# Designing a minibinder for a Stenotrophomonas DUF4156 protein

The target is a DUF4156 domain-containing protein from Stenotrophomonas, and the sequence used may be just one domain of it. Its site is a patch of beta strands and neighbouring loops, which the 64-residue minibinder meets with two helices.

Target sequence: MSLVGIAGCSEQVPEVTVPAGMVHGERASPSAVIQKPHVAQGCNLETVNGQPVASLPVQASNGQIALSGWVAGQIDDRGELVGETSLVFSAGPGTTEINVAGADVHHREDVARSLGEPALSAAGFEALLDGSKLSPGTYALTLKRGSYVCAQPFSLQRGN

Starting binder: SREQIEEMLEIYMLAFLYYIEQGLTPEQLREAFEVMMENVKGNPELAKGLEEVLEKALEIKRSQ

Every structure and outcome here is computed, with each verdict resting on a prediction of the interface and none on an experiment. Each step makes one or more swaps in the running best and is compared with it.

## The binder's outer surface and the target's Ala91 loop

What does P26E do, at a spot in the binder's second helix where proline makes no lasting contact with the target? It gives a better predicted binder, and Glu26 is carried forward. The glutamate does not engage the target either, so contacts cannot explain the gain. It may simply suit the start of this helix.

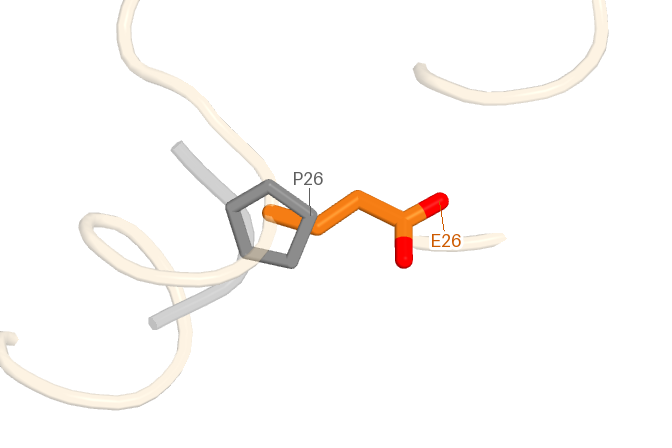
P26E, with no target residue near enough to draw; close-ups show the old side chain in gray, the new one in orange and target residues in blue. Here and below, any dashes link polar atoms that lie close in one sampled model; the discussion ignores those that don't recur across predictions.

How does L14K fare in the first helix, where leucine rests against the target's Ala91 and Ala140? The design is a far poorer predicted binder, so Leu14 stays. Lysine keeps those neighbours, reaches Gly92 and hydrogen-bonds to the backbone of Ala91 and Thr138. These bonds probably cannot repay the cost of placing a charge on a nonpolar patch.

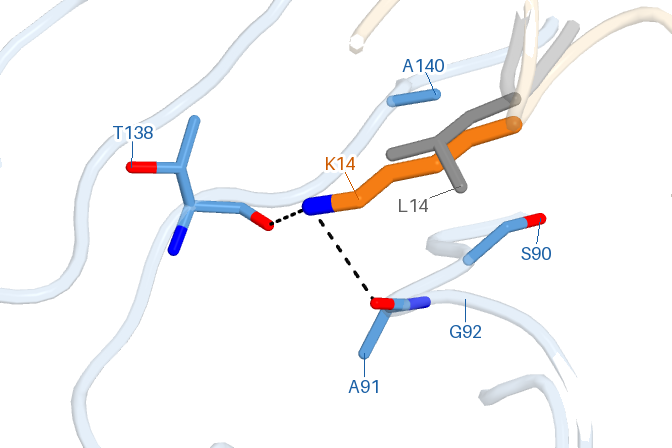
L14K beside the target's Ser90, Ala91, Gly92, Thr138 and Ala140.

## The second helix

What comes of M36F, which replaces a methionine lying against the target's Pro153? A much poorer predicted binder results, and the swap is dropped. The ring spreads over the target's Ala151, Gln152 and Pro153, but the binder's Val35 loses Ala151. A rigid ring may disturb a fit that flexible methionine can accommodate.

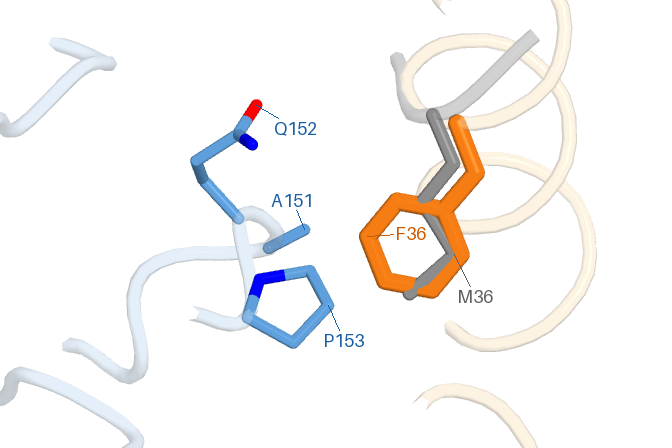
M36F with the target's Ala151, Gln152 and Pro153.

What happens with A32V and V35E together, where the alanine grazes the target's Ala151 and the valine sits against it? The pair makes a far poorer predicted binder and is discarded. Val32 now meets Ala151, while Glu35 touches it and the target's Gln41. The binder moves, its Ile11 reaching the target's Pro153 as Met36 leaves it. Added bulk or added charge could be responsible; this step cannot separate them.

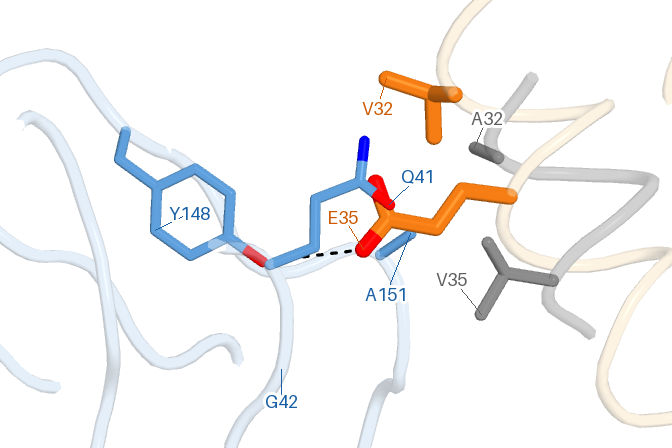
V35E and A32V near the target's Gln41, Gly42, Tyr148 and Ala151.

## The first helix and the neighbouring alanine of the second

Does E7I matter, early in the first helix, where glutamate has no regular partner on the target? The design is about as good a predicted binder as before, and the running best stands. Isoleucine finds no partner either, so its nonpolar surface appears to go unused.

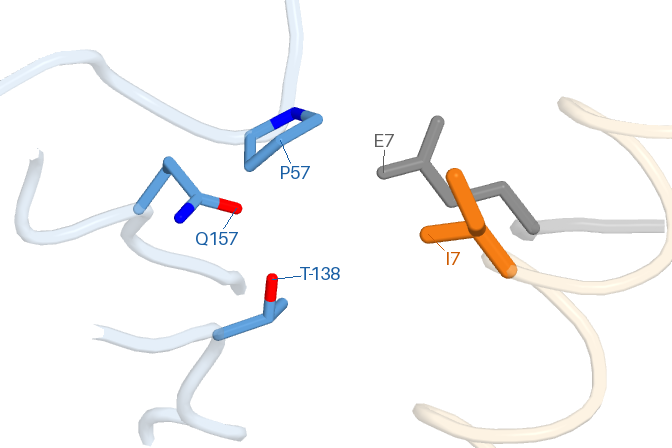
E7I near the target's Pro57, Thr138 and Gln157.

What follows from A15V, at a first-helix alanine nestled against the target's Pro153? This is a much poorer predicted binder, and Ala15 remains. Although larger, valine only brushes Pro153 and the target's Ala140. Its branched side chain probably keeps the helix from settling close, and valine is also less suited to a helix.

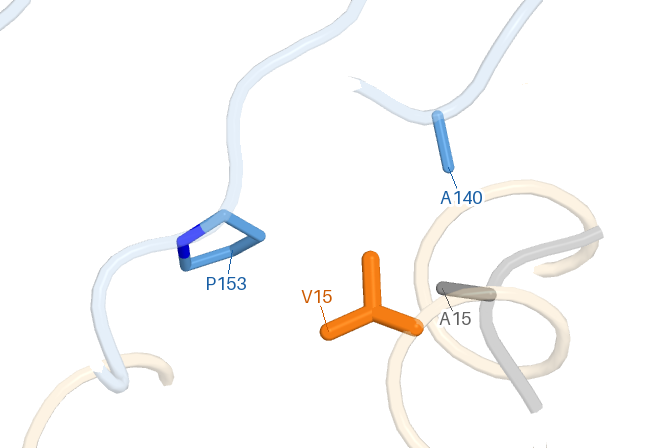
A15V with the target's Ala140 and Pro153.

And what of A32V alone, where alanine just skims the target's Ala151? The outcome is a far poorer predicted binder, so the alanine is retained. Valine makes fuller contact with Ala151, but the binder repositions and its Tyr18 no longer lies against the target's Lys144. There seems to be little spare room here. This swap alone could account for the earlier loss with V35E, leaving the effect of Glu35 unknown.

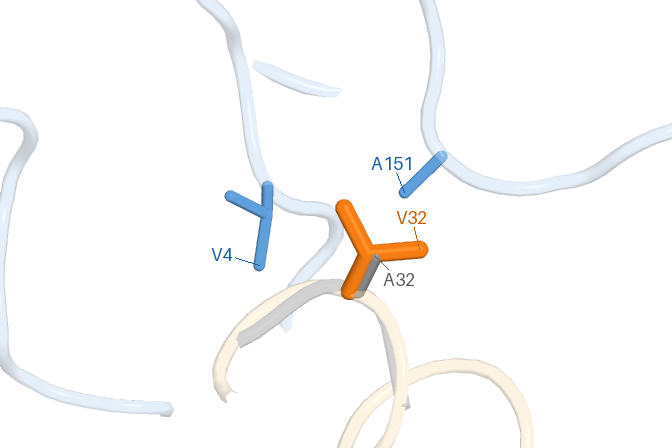
A32V near the target's Val4 and Ala151, with the old binder laid onto the new pose.

How does E7F turn out, again replacing the glutamate that has no fixed target contact? It is a comparable predicted binder and is not adopted. The ring reaches the target's Pro57, Thr138 and Ser155, and the binder adjusts so that its Ile11 meets Pro153. As with isoleucine, nonpolar bulk at this edge seems to add little, even when it finds something to touch.

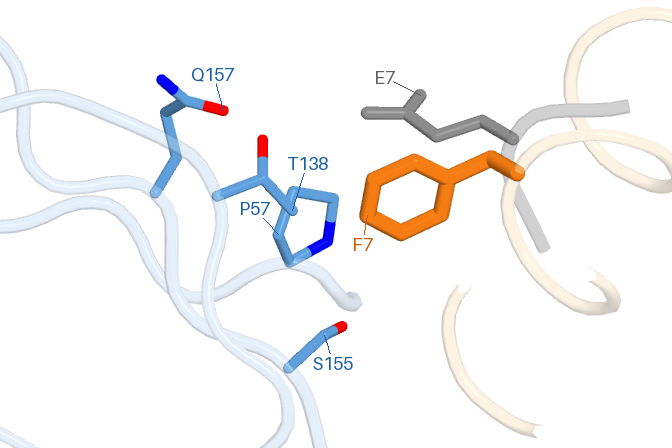
E7F with the target's Pro57, Thr138, Ser155 and Gln157.

What do I11W and Y12W do, when the isoleucine lies on the target's Ala140 and Ser155 and the tyrosine on Pro153? They yield a far poorer predicted binder, and neither is kept. The complex can no longer be placed reliably, so no new contacts can be described. Two tryptophans may be too bulky for this face, though neither can be blamed individually.

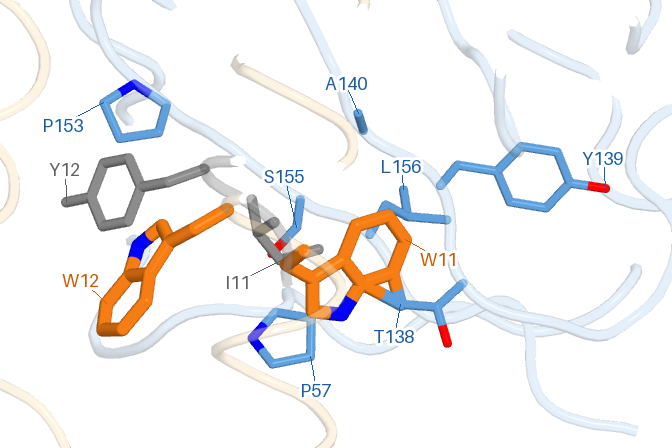
I11W and Y12W near the target's Pro57, Thr138, Tyr139, Ala140, Pro153, Ser155 and Leu156.

## Around the target's Thr138, Glu97 and Pro153

What is the effect of E7Q with E10R, replacing two first-helix glutamates that lack consistent target contacts? The design is a better predicted binder, and both swaps join Glu26 in the running best. Gln7 settles against the target's Pro57 and Thr138, Arg10 hydrogen-bonds to the backbone of Ala91 and Thr138, and the binder's Leu14 gains the target's Ser90. Arginine's long reach to backbone oxygens is a plausible reason, especially as earlier swaps at position 7 changed little, but neither swap is tested alone.

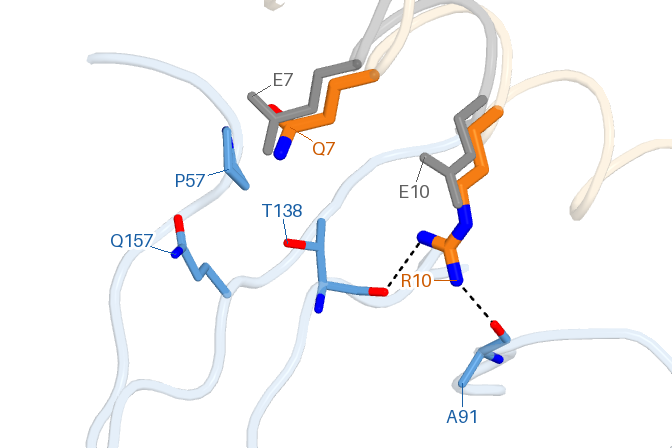
E7Q and E10R with the target's Pro57, Ala91, Thr138 and Gln157.

How do E21R and M36F fare together, with the glutamate near the target's similarly charged Glu97 and the methionine on Pro153? A much poorer predicted binder emerges, and both are set aside. Arg21 forms a salt bridge with Glu97, and Phe36 again covers Ala151 to Pro153. The binder gains contacts with the target's Thr138 and Val149, but its Gln7, Leu14 and Ala15 lose Pro57, Ser90 and Pro153, respectively. Given its earlier result, M36F is the likelier cause, and the salt bridge's own worth stays unknown.

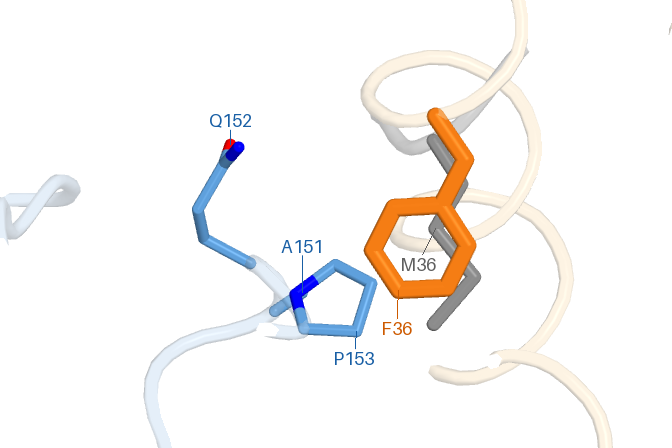
M36F with the target's Ala151, Gln152 and Pro153.

What about Q7E with Y12H, where the glutamine touches the target's Pro57 and Thr138 and the tyrosine touches Pro153? This makes a poorer predicted binder, so Gln7 and Tyr12 remain. Glu7 keeps only Thr138, His12 still meets Pro153, and a change in seating brings the binder's Tyr19 to the target's Ala151. The lost Pro57 contact or the smaller ring could each matter.

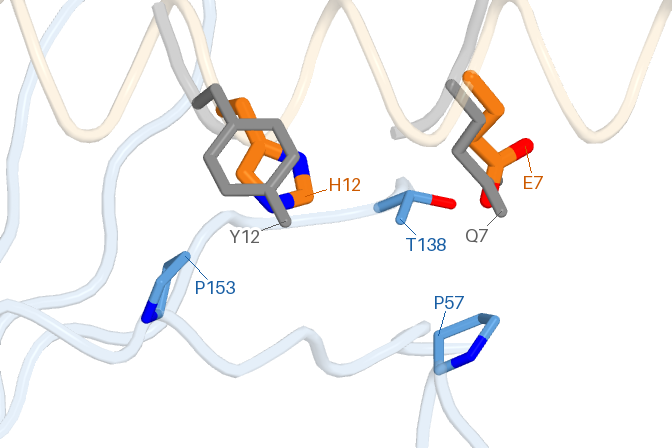
Q7E and Y12H with the target's Pro57, Thr138 and Pro153.

Where does I11L lead, changing the shape of the side chain on the target's Ala140 and Ser155? It leads to a poorer predicted binder, and Ile11 stays. Leucine leaves Ser155 to lie along Thr138, Tyr139 and Ala140. The binder's Gln7 trades Pro57 for a hydrogen bond to Thr138, and its Tyr19 and Gln22 gain contacts, but Arg10 loses its bond to the Thr138 backbone and Val35 leaves Ala151. Isoleucine's particular branching seems to matter for the surrounding fit.

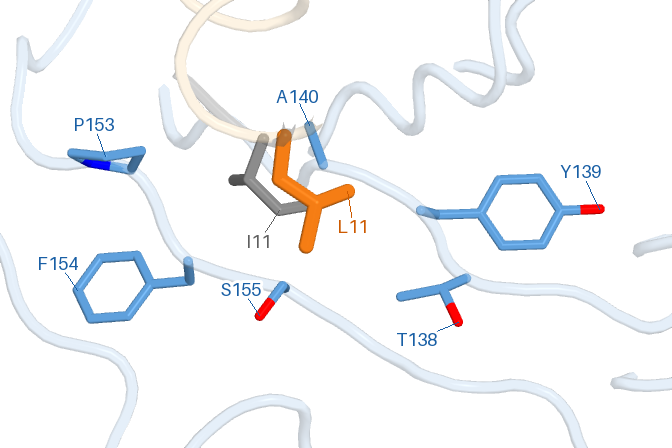
I11L with the target's Thr138, Tyr139, Ala140, Pro153, Phe154 and Ser155.

## The target's Lys144 and the loop at Val149 to Gln152

What does Y18K do to a first-helix position whose tyrosine covers the target's Val88, Thr142 and Lys144 and hydrogen-bonds to that lysine? The design becomes a far poorer predicted binder, and the tyrosine is kept. The binder docks differently, with Lys18 against the target's Glu46 and near the positive Arg108. The ring probably anchors the original arrangement, in which a lysine would face another positive charge at Lys144.

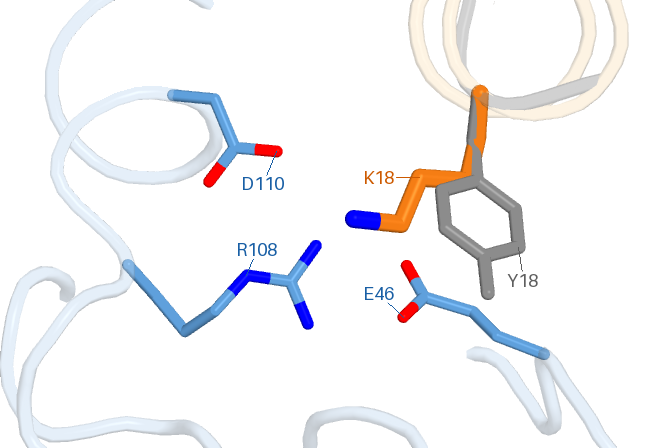
Y18K near the target's Glu46, Arg108 and Asp110, with the old binder laid onto the new pose.

How does N39Y work out in the second helix, where asparagine hydrogen-bonds to the target's Gln152? The result is a poorer predicted binder, leaving Asn39 in place. Tyrosine touches Gln152 without the hydrogen bond, and the binder slides so that its Met36 moves from the target's Pro153 to Ala151. A compact polar group appears to suit this spot better than a large ring.

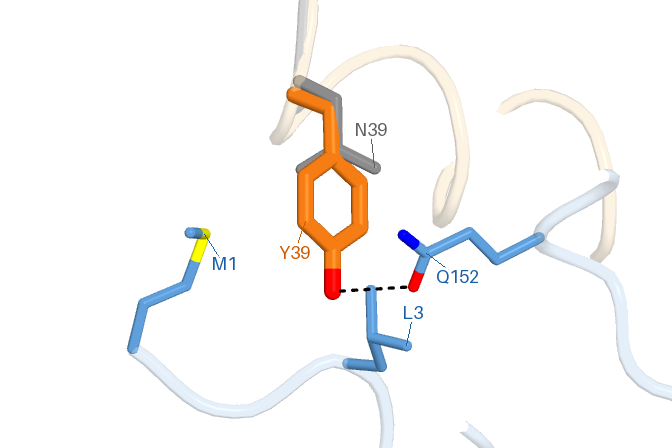
N39Y near the target's Met1, Leu3 and Gln152.

What happens with Y19K, where a first-helix tyrosine leans on the target's Val149 and hydrogen-bonds to the backbone of Cys150? It produces a better predicted binder and enters the running best. Lysine keeps both interactions and also touches Ala151 and bonds to its backbone. The binder resettles, bringing its Leu24 onto Val149 and Ala32 onto Ala151. The slimmer chain probably lets the loop come closer while its amino group reaches the backbone oxygens.

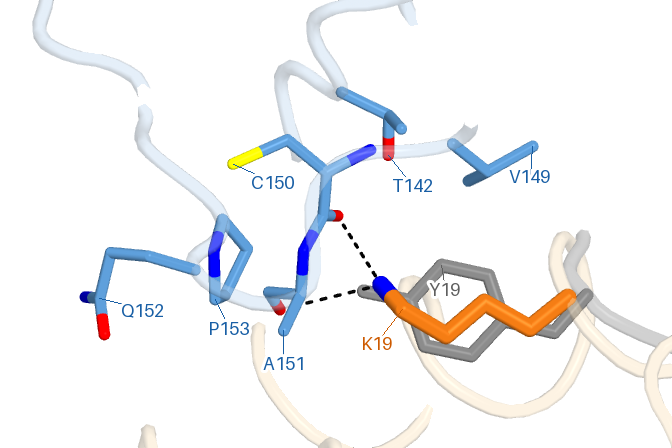
Y19K with the target's Thr142, Val149, Cys150, Ala151, Gln152 and Pro153.

## The whole interface

The best design overall carries P26E, E7Q, E10R and Y19K. It is a far better predicted binder than the starting design, and its interface is modelled with confidence.

Final binder: SREQIEQMLRIYMLAFLYKIEQGLTEEQLREAFEVMMENVKGNPELAKGLEEVLEKALEIKRSQ

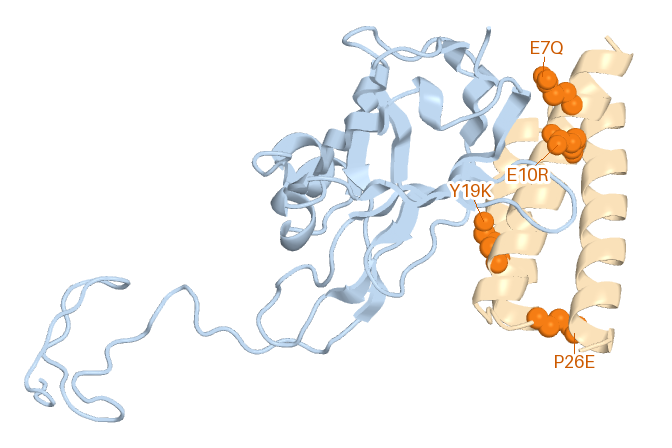
The final complex, with the target in pale blue, the binder in pale orange and side chains that differ from the start as orange spheres.

What does this target want from a binder? The predictions favor a close-fitting, largely nonpolar core. In the first helix, that means Ile11 and Leu14 around the target's Ala140, small Ala15 and probably Tyr12 at Pro153, and aromatic Tyr18 across Val88, Thr142 and Lys144. In the second, it means small Ala32 beside Val35 at the target's Ala151, flexible Met36 at Pro153, and Asn39 bonding to Gln152.

Around that core, they favor long, positive side chains that reach the target's backbone: Lys19 at Cys150 and Ala151, and probably Arg10, introduced with Gln7, at Thr138. The binder's Glu26 is also favored, without touching the target.

They disfavor lysine at binder positions 14 and 18, leucine at 11, extra bulk at 15, 32, 36 and 39, and paired tryptophans at 11 and 12. Several poorer predicted binders gain contacts, so an added contact is best judged by what it does to the rest of the fit.